# Reading the interface of a minibinder for methyltransferase G

The target is ribosomal RNA small subunit methyltransferase G from Bacillota.

Target sequence: MNNVDMLRNGFKELDIDINEEKLSRLLEFKDILLEWNEKINLTSITDEEEIFIKHFMDSATCLSTGLIKSGDKIIDIGTGAGFPGLVLKILKEDVNMTLLDSLNKRIIYLKEATDKLALDKVELIHGRAEEYGAKKGYREEFDIAVSRAVAPLNVLLEYCMPFVKLGGYFICQKGPSYQEELQDGRKAMEILGGELDKVEEHLLPFSDIRHYIIIIKKVRNTPTKYPRKPGKPSSNPLK

Starting binder sequence: MRKKLPPKELFKLPEFDKIYKKYKKEFRKRYTWEGDDRFHDELEKEAKKINPNYTDDEVDYLQEEFMEYMYF

Predicted structure:
């Protein structure tokens, strides 16, 4: 099976609509990612088949939730190399995607990627979640917050929940220790206005990798005290 | 004092491989901010033995690369 067929069949297994235009954009995105990865450190995963499984299909599991709708306003907090947010935008072009990262070099790369891929309705933010989560125009304005950022759940909750509007969702990608992270994040979730909706388990196609989607519904407004100032959520997380 | 190395070259060094394997084992059981903080500190200590001018942002980036590998 060639690598394009692998990608097509992987999305079919995930029950995700795919067409030739979307496949072409994902392949071009892979080429842009690998080119930039020689200049700045974006990912340790450089094998094409591994990119398809570990980045593209893994990101796409956020769509398998069924929670992302046409016209939704979505923010990817700590987007890094563009995962999951840029993949989600390619797969569901009619969303409004905001990509936030604290490292300016990553934002420069994402600007080039989104321009070359001819993606509209993408906002790029070089900034801190702690600042933008308090900011008019961003605070509690998003239907969905997504994150595959490397941080414990209770830290991510403070970064992400302030962006989510009442009735919206935080969709968090986690690995094998998700149950312990849920326990550790229970109080943070309640304080920040969230309620656990469900956890979805996904086996990534063509692999033995099991990843988990934690879905948290925004059921109350986040108290204006949160997010705390930059650095505070990570140095003294809500417990 | 040596030149700063990119993350993929640091992965090749025995002292970083040892740190990686230690924290991979721990985080597969339970990933906490206390563990994450210790991981950062150990990476910083070893990186600064190679070059004392590694910054906090560079250590954070190194940690993110290691965590990416662990996540899969």
């Amino acid at each position: 099976m060639n690598n394009v067929d692998m990608l097509r069949n992987g999305f079919k297994e995930l029950d995700i609509d795919i067409n030739e235009e979307k496949l072409s954009r994902l392949l071009e995105f892979k080429d842009i990612l690998l080119e930039w990865n020689e200049k700045i450190n974006l990912t340790s995963i450089t094998d094409e088949e591994e990119i398809f499984i570990k980045h593209f299909m893994d990101s796409a599991t956020c769509l398998s939730t069924g929670l992302i709708k046409s016209g939704d306003k979505i923010i990817d907090i700590g987007t890094g190399a563009g995962f999951p947010g840029l993949v989600l935008k390619i797969l569901k072009e009619d969303v409004n995607m905001t990509l936030l990262d604290s490292l300016n070099k990553r934002i420069i790369y994402l600007k080039e990627a989104t321009d070359k891929l001819a993606l509209d309705k993408v906002e790029l933010i070089h900034g801190r979640a702690e600042e933008y989560g308090a900011k008019k125009g961003y605070r509690e304005e998003f239907d969905i917050a997504v994150s595959r950022a490397v941080a414990p759940l209770n830290v991510l909750l403070e970064y992400c929940m302030p962006f989510v509007k009442l009735g919206g969702y935080f969709i968090c990608q986690k690995g094998p220790s998700y149950q312990e992270e849920l326990q550790d994040g229970r109080k943070a979730m309640e304080i920040l206005g969230g309620e656990l909706d469900k956890v979805e388990e996904h086996l990534l196609p063509f692999s033995d990798i099991r990843h988990y989607i934690i879905i948290i519904k925004k059921v109350r407004n986040t108290p204006t005290k949160y997010p705390r100032k930059p650095g505070k959520p990570s140095s003294n997380p809500l417990k | 004092m040596r030149k700063k190395l990119p993350p993929k070259e640091l992965f090749k060094l025995p002292e970083f491989d040892k740190i990686y394997k230690k924290y991979k084992k721990e985080f597969r059981k339970r990933y906490t901010w206390e563990g994450d903080d210790r991981f950062h500190d150990e990476l910083e200590k070893e990186a600064k033995k190679i070059n004392p001018n590694y910054t906090d942002d560079e250590v954070d980036y190194l940690q993110e690369e290691f965590m990416e590998y662990m996540y899969f």

The structures and binding effects here are all model predictions, and experiments might show something different.

## 1. Lysine in place of Phe72

The binder's last residue, Phe72, rests against the target's Ile45, Lys54, His55, Ile209 and His211. Is lysine here affinity-enhancing, affinity-reducing or affinity-neutral?

Strongly affinity-reducing, the prediction says, and the starting design remains the parent sequence, the best so far. The variant cannot be placed reliably on the target. A flexible, charged chain is probably a poor substitute for a ring among isoleucines and histidines.

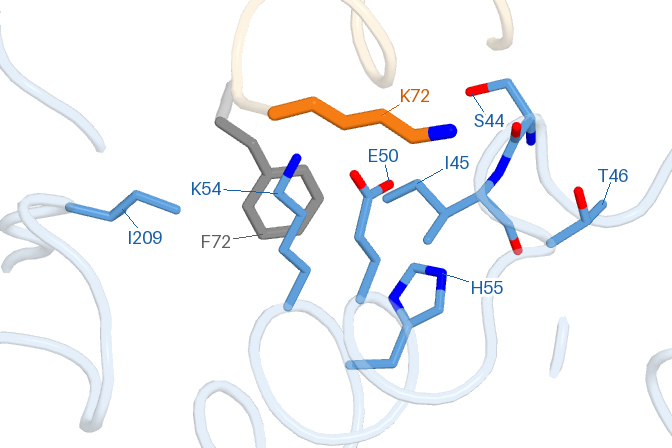
Lysine (orange) in place of Phe72 (gray), overlaid on the parent's pose, with target residues including Ile45, Lys54 and Ile209 in blue. Here and below, any dashes link polar atoms that lie close in one sampled model; a bond that most other predictions lack is treated as absent in the text.

## 2. Arginine in place of Glu68

Glu68, in the binder's fourth helix, hydrogen-bonds to the target's Thr43 and Ser44, including the Ser44 backbone, and touches Ile45. How does arginine look for binding?

Poor: predicted binding deteriorates sharply, and the edit is dropped. No dependable bound structure emerges. This target loop seems to want a hydrogen-bond acceptor, whereas arginine is a donor, and longer too.

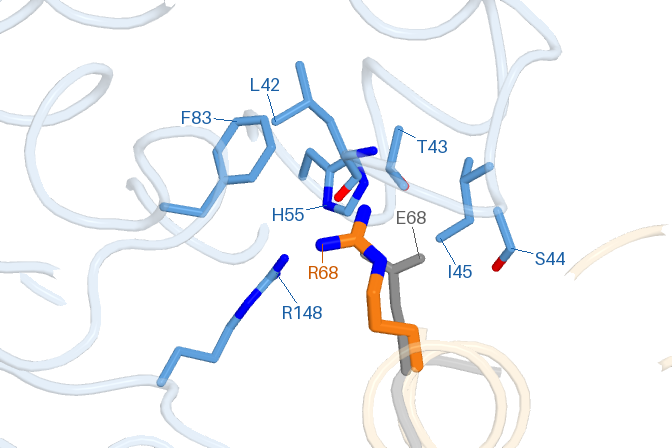
Arginine in place of Glu68, overlaid on the parent's pose beside target Thr43, Ser44 and Ile45.

## 3. Glutamate in place of Tyr61

In the same helix, Tyr61 lies against the target's Asn41 and hydrogen-bonds to its backbone. Does glutamate leave binding intact?

Yes, and it is predicted to improve it, so Glu61 enters the parent sequence. It touches target Leu103 and forms a salt bridge with Lys105. That charge pairing likely outweighs both the lost tyrosine contacts and a lapsed contact between binder Phe72 and target Ile209.

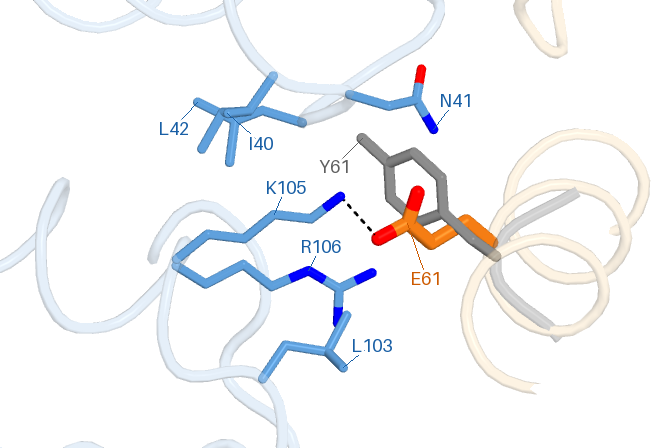
Glutamate in place of Tyr61, with target Asn41, Leu103 and Lys105.

## 4. Glutamine in place of Phe72

Phe72 now sits against the target's Ile45, Lys54 and His211. Would glutamine hurt the binder's grip?

Yes, modelled binding weakens greatly, with no trustworthy placement, and Phe72 stays. Glutamine is neutral, so charge alone is unlikely to explain the lysine result. The shared problem appears to be losing the nonpolar ring.

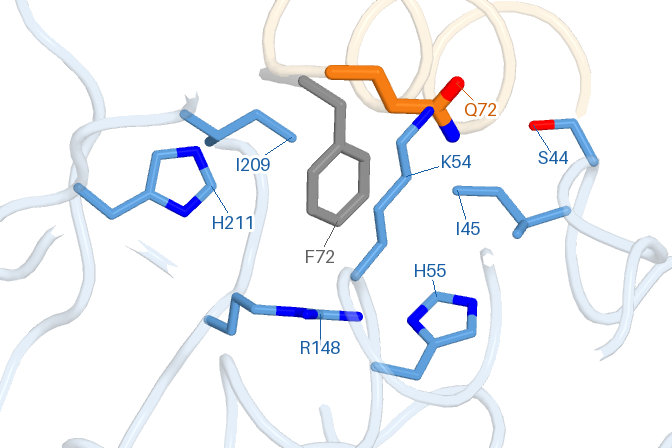
Glutamine in place of Phe72, overlaid on the parent's pose near target Ile45, Lys54 and His211.

## 5. Tyrosine in place of Asp57, histidine in place of Glu68

Along the fourth helix, Asp57 touches target Leu103, while Glu68 bonds to target Thr43 and Ser44. Does this pair of edits raise affinity, lower it or leave it alone?

It lowers computed affinity substantially, and neither edit is kept. The bound arrangement is uncertain. Histidine may fail to reproduce the carboxylate's hydrogen bonds, although the tyrosine could also contribute.

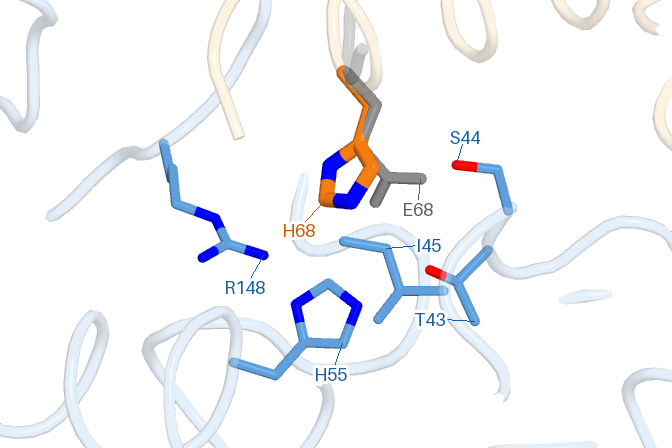
Histidine in place of Glu68, overlaid on the parent's pose by target Thr43, Ser44 and Ile45.

## 6. Leucine in place of Trp33, tryptophan in place of Glu68

Trp33, in the third helix, meets the target's Ser235, Pro237 and Lys239, and Glu68 still holds its Thr43 and Ser44. How do these edits look together?

Very poor for predicted binding, so both are discarded. Again there is no reliable complex to inspect. Leucine offers less surface than tryptophan, and a bulky ring at 68 removes the carboxylate. Either could be responsible.

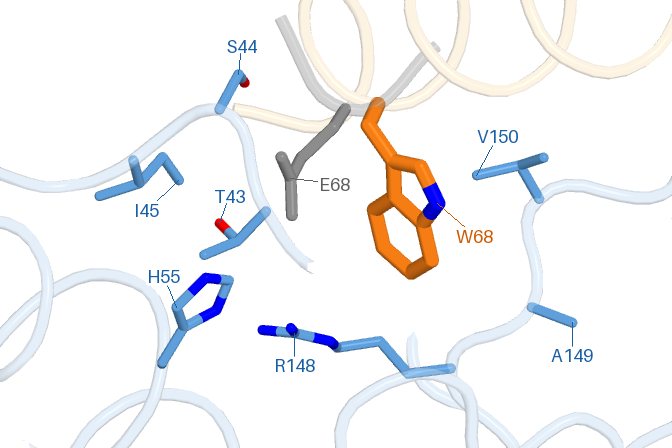
Tryptophan in place of Glu68, with target Thr43, Ser44 and Arg148.

## 7. Tryptophan in place of Asp36, lysine in place of Tyr69

Asp36, in the third helix, touches target Pro152, and Tyr69, in the fourth, touches target Ser44. Does binding survive both edits?

Yes, and the model expects it to improve, so both are carried forward. Trp36 spreads over target Ala151, Pro152 and Ser234, while Lys69 stays against Ser44. Binder Tyr31 gains a hydrogen bond to the target's Val150 backbone, and binder Trp33 loses target Lys239. A broad ring plausibly suits the alanine and proline surface, but neither edit can be credited alone.

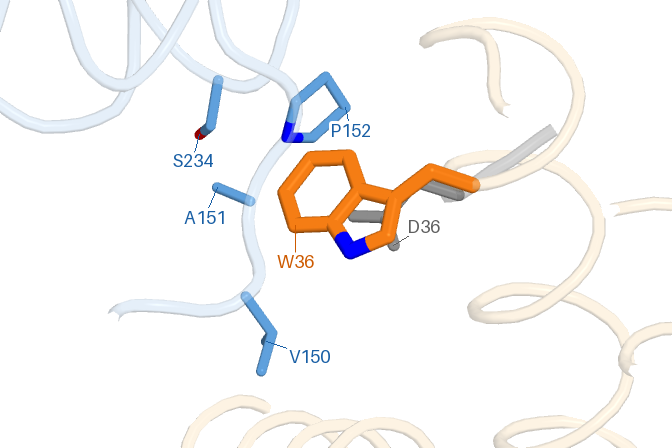
Tryptophan in place of Asp36, with target Ala151, Pro152 and Ser234.

## 8. Asparagine in place of Tyr31

From a binder loop, Tyr31 bonds to the target's Val150 backbone and lies against Ala151, Pro152 and Glu181. Would asparagine loosen the binder's hold?

Yes, it is expected to weaken binding, and Tyr31 remains. Asn31 keeps the Val150 bond and adds one to Glu181, but loses Ala151. Other contacts shift both ways, with binder Trp33 leaving target Pro152, for example. An extra hydrogen bond apparently cannot make up for the ring's packing.

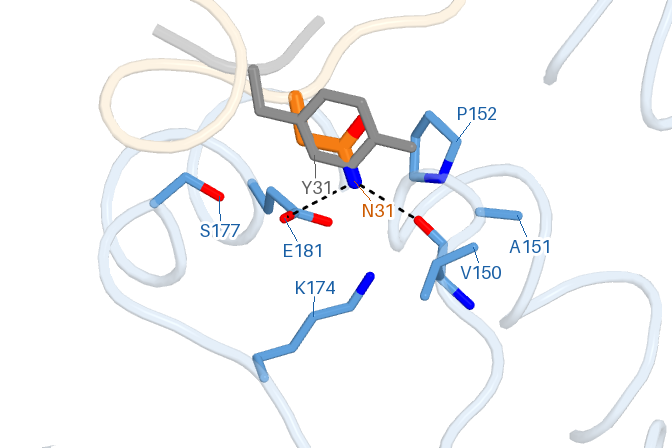
Asparagine in place of Tyr31, with target Val150, Pro152 and Glu181.

## 9. Tryptophan in place of Glu65

Glu65, in the fourth helix, touches target Ser44 and hydrogen-bonds to its backbone and to Asn41. Should we class tryptophan as enhancing, reducing or neutral for affinity?

Enhancing, by prediction, and Trp65 joins the parent sequence. It simply leans on Ser44. Both hydrogen bonds vanish, and binder Glu68 and Tyr71 lose packing against target Ile45 and Asp58, respectively. The contacts do not explain this gain.

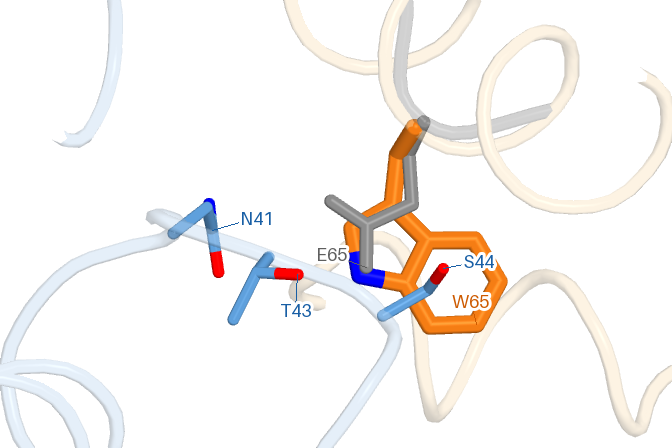
Tryptophan in place of Glu65, with target Asn41, Thr43 and Ser44.

## 10. Serine in place of Pro6, phenylalanine in place of Pro7

Pro6, in a loop, only grazes target Asn41, while Pro7, in the first helix, rests against it. What is the outlook for binding?

Unremarkable, with predicted binding about the same, and the prolines stay. Ser6 makes no lasting contact, and Phe7 takes over at Asn41. A few contacts appear elsewhere without evident benefit, and these two positions seem tolerant.

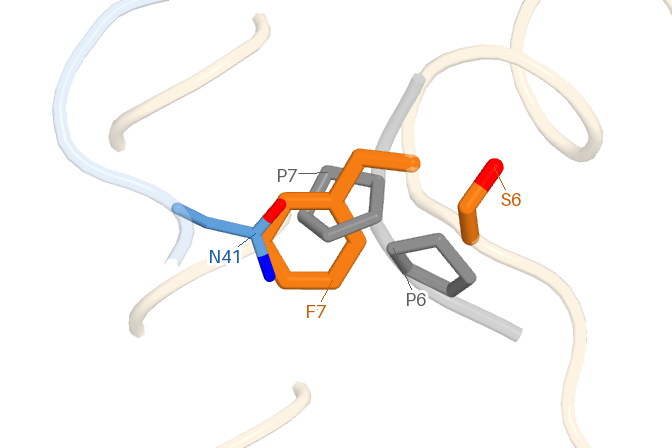
Serine in place of Pro6 and phenylalanine in place of Pro7, with target Asn41.

## 11. Asparagine in place of Arg30, leucine in place of Phe72

Arg30, in a loop, forms a salt bridge with target Glu180, and Phe72 contacts target Ile45, Lys54, Ile209 and His211. Do these edits leave binding intact?

No, they severely impair modelled binding and are set aside. Asn30 just brushes Glu180, and Leu72 only skims target Gly175, Pro176 and His211. Binder Phe27 also loses its backbone bond to target Ser177. Being nonpolar may not suffice at 72, though this trial cannot separate the edits.

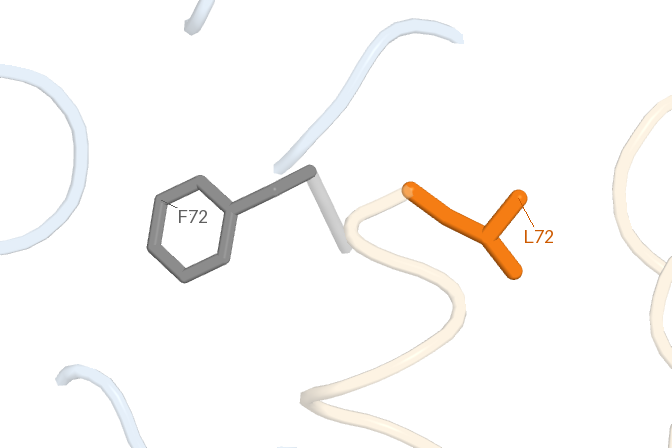
Leucine in place of Phe72, with the parent overlaid on the new pose and no target residue near enough to draw.

## 12. Asparagine in place of Tyr71

Tyr71, in the fourth helix, hydrogen-bonds to the target's Asp58 and His211 and nestles against Arg148, Lys174 and Gly175. Would asparagine hurt the grip?

Yes, computed binding weakens, so Tyr71 is retained. Asn71 bonds to target Lys54 instead, and its neighbour Phe72 loses target Ile45 and Lys54. The shorter side chain probably cannot span the tyrosine's site, unsettling the binder's tail.

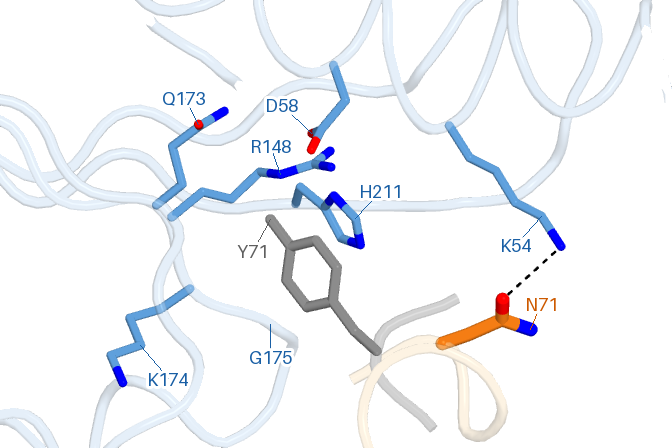
Asparagine in place of Tyr71, with target Lys54, Asp58 and His211.

## 13. Phenylalanine in place of Tyr31, glutamine in place of Glu64

Tyr31 bonds to the target's Val150 backbone, and Glu64, in the fourth helix, forms a salt bridge with target Arg106. Does affinity rise, fall or hold?

It is predicted to fall, and the parent sequence stands. Phe31 contacts target Ala151, Pro152 and Glu181 without the Val150 bond, and Gln64 offers Arg106 only a hydrogen bond. Binder Trp36 trades its earlier contacts for Val150. The missing hydroxyl, the missing charge or both may be the cause.

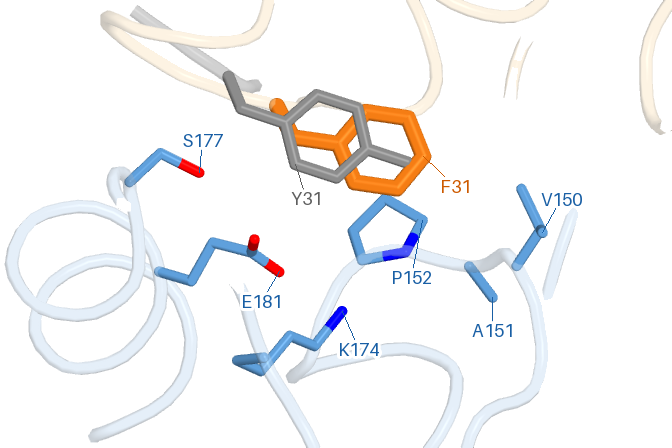
Phenylalanine in place of Tyr31, with target Val150, Pro152 and Glu181.

## 14. Alanine in place of Arg30

Arg30 lies against target Glu180 and pairs with its charge. How does alanine look for binding?

Predicted binding is essentially unchanged, and Arg30 stays. Ala30 still touches Glu180, without the salt bridge, so that bridge seems to contribute little. This points toward Leu72 as the likelier problem in trial 11, although asparagine at 30 is untested alone.

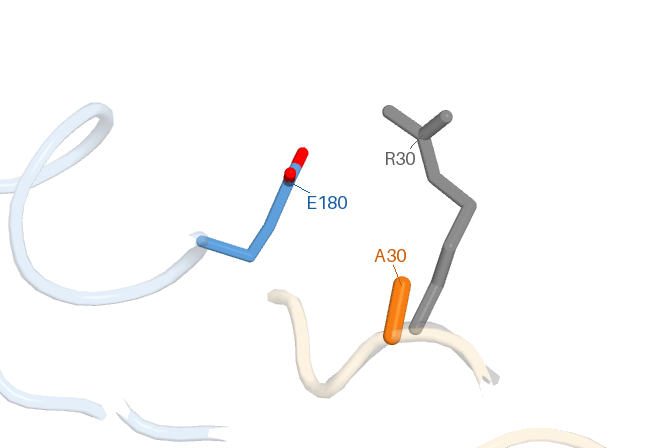
Alanine in place of Arg30, with target Glu180.

## 15. Leucine in place of Phe27, proline in place of Asp57

Phe27, in the second helix, bonds through its backbone to target Ser177, and Asp57 touches target Leu103. Does binding come through intact?

No, expected binding suffers badly, and neither edit is adopted. Leu27 scarcely reaches Ser177, Pro57 has no stable contact, and binder Glu61 and Lys69 lose target Leu103 and Ser44, despite some gains elsewhere. Proline lacks a backbone amide hydrogen and may distort the fourth helix, but losing the Phe27 ring could matter too.

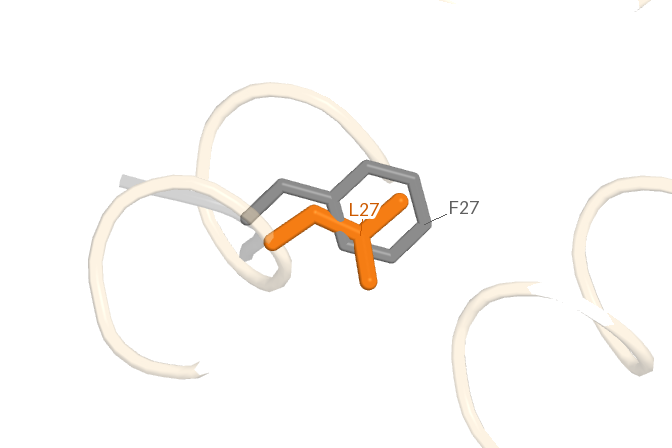
Leucine in place of Phe27, with no target residue near enough to draw.

## What does this target want from a binder?

The best design comes from trial 9. It carries Trp36, Glu61, Trp65 and Lys69, has a confidently modelled interface, and is predicted to bind far better than the start.

Final sequence: MRKKLPPKELFKLPEFDKIYKKYKKEFRKRYTWEGWDRFHDELEKEAKKINPNYTDDEVDELQEWFMEKMYF

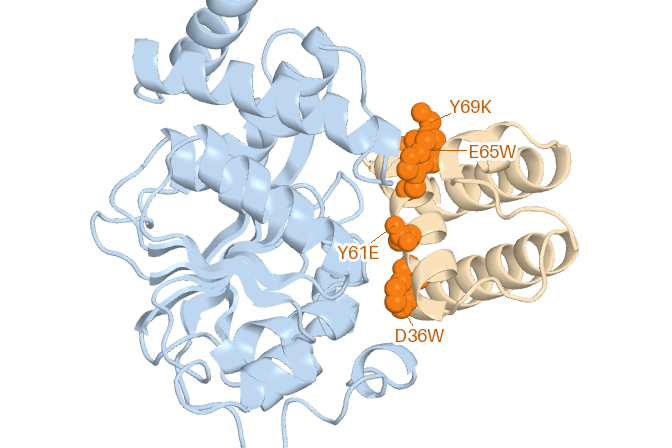
The final complex, with the target pale blue, the binder pale orange and side chains that differ from the start as orange spheres.

The predictions favor an interface anchored by the binder's C-terminal end: glutamate at 68 for target Thr43 and Ser44, tyrosine at 71 to reach target Asp58 and His211, and phenylalanine at 72 against target Ile45 and Ile209. They also favor tyrosine at 31, combining a ring with a hydrogen bond, glutamate at 61 opposite target Lys105, and, for unclear reasons, tryptophan at 65. Support for the binder's Trp33, Trp36, Glu64 and Lys69 comes only from paired edits.

Binder positions 6, 7 and 30 appear to allow some freedom. The predictions argue against replacing the carboxylate at 68, giving up the rings at 31, 71 or 72, and, more tentatively, putting proline in the fourth helix.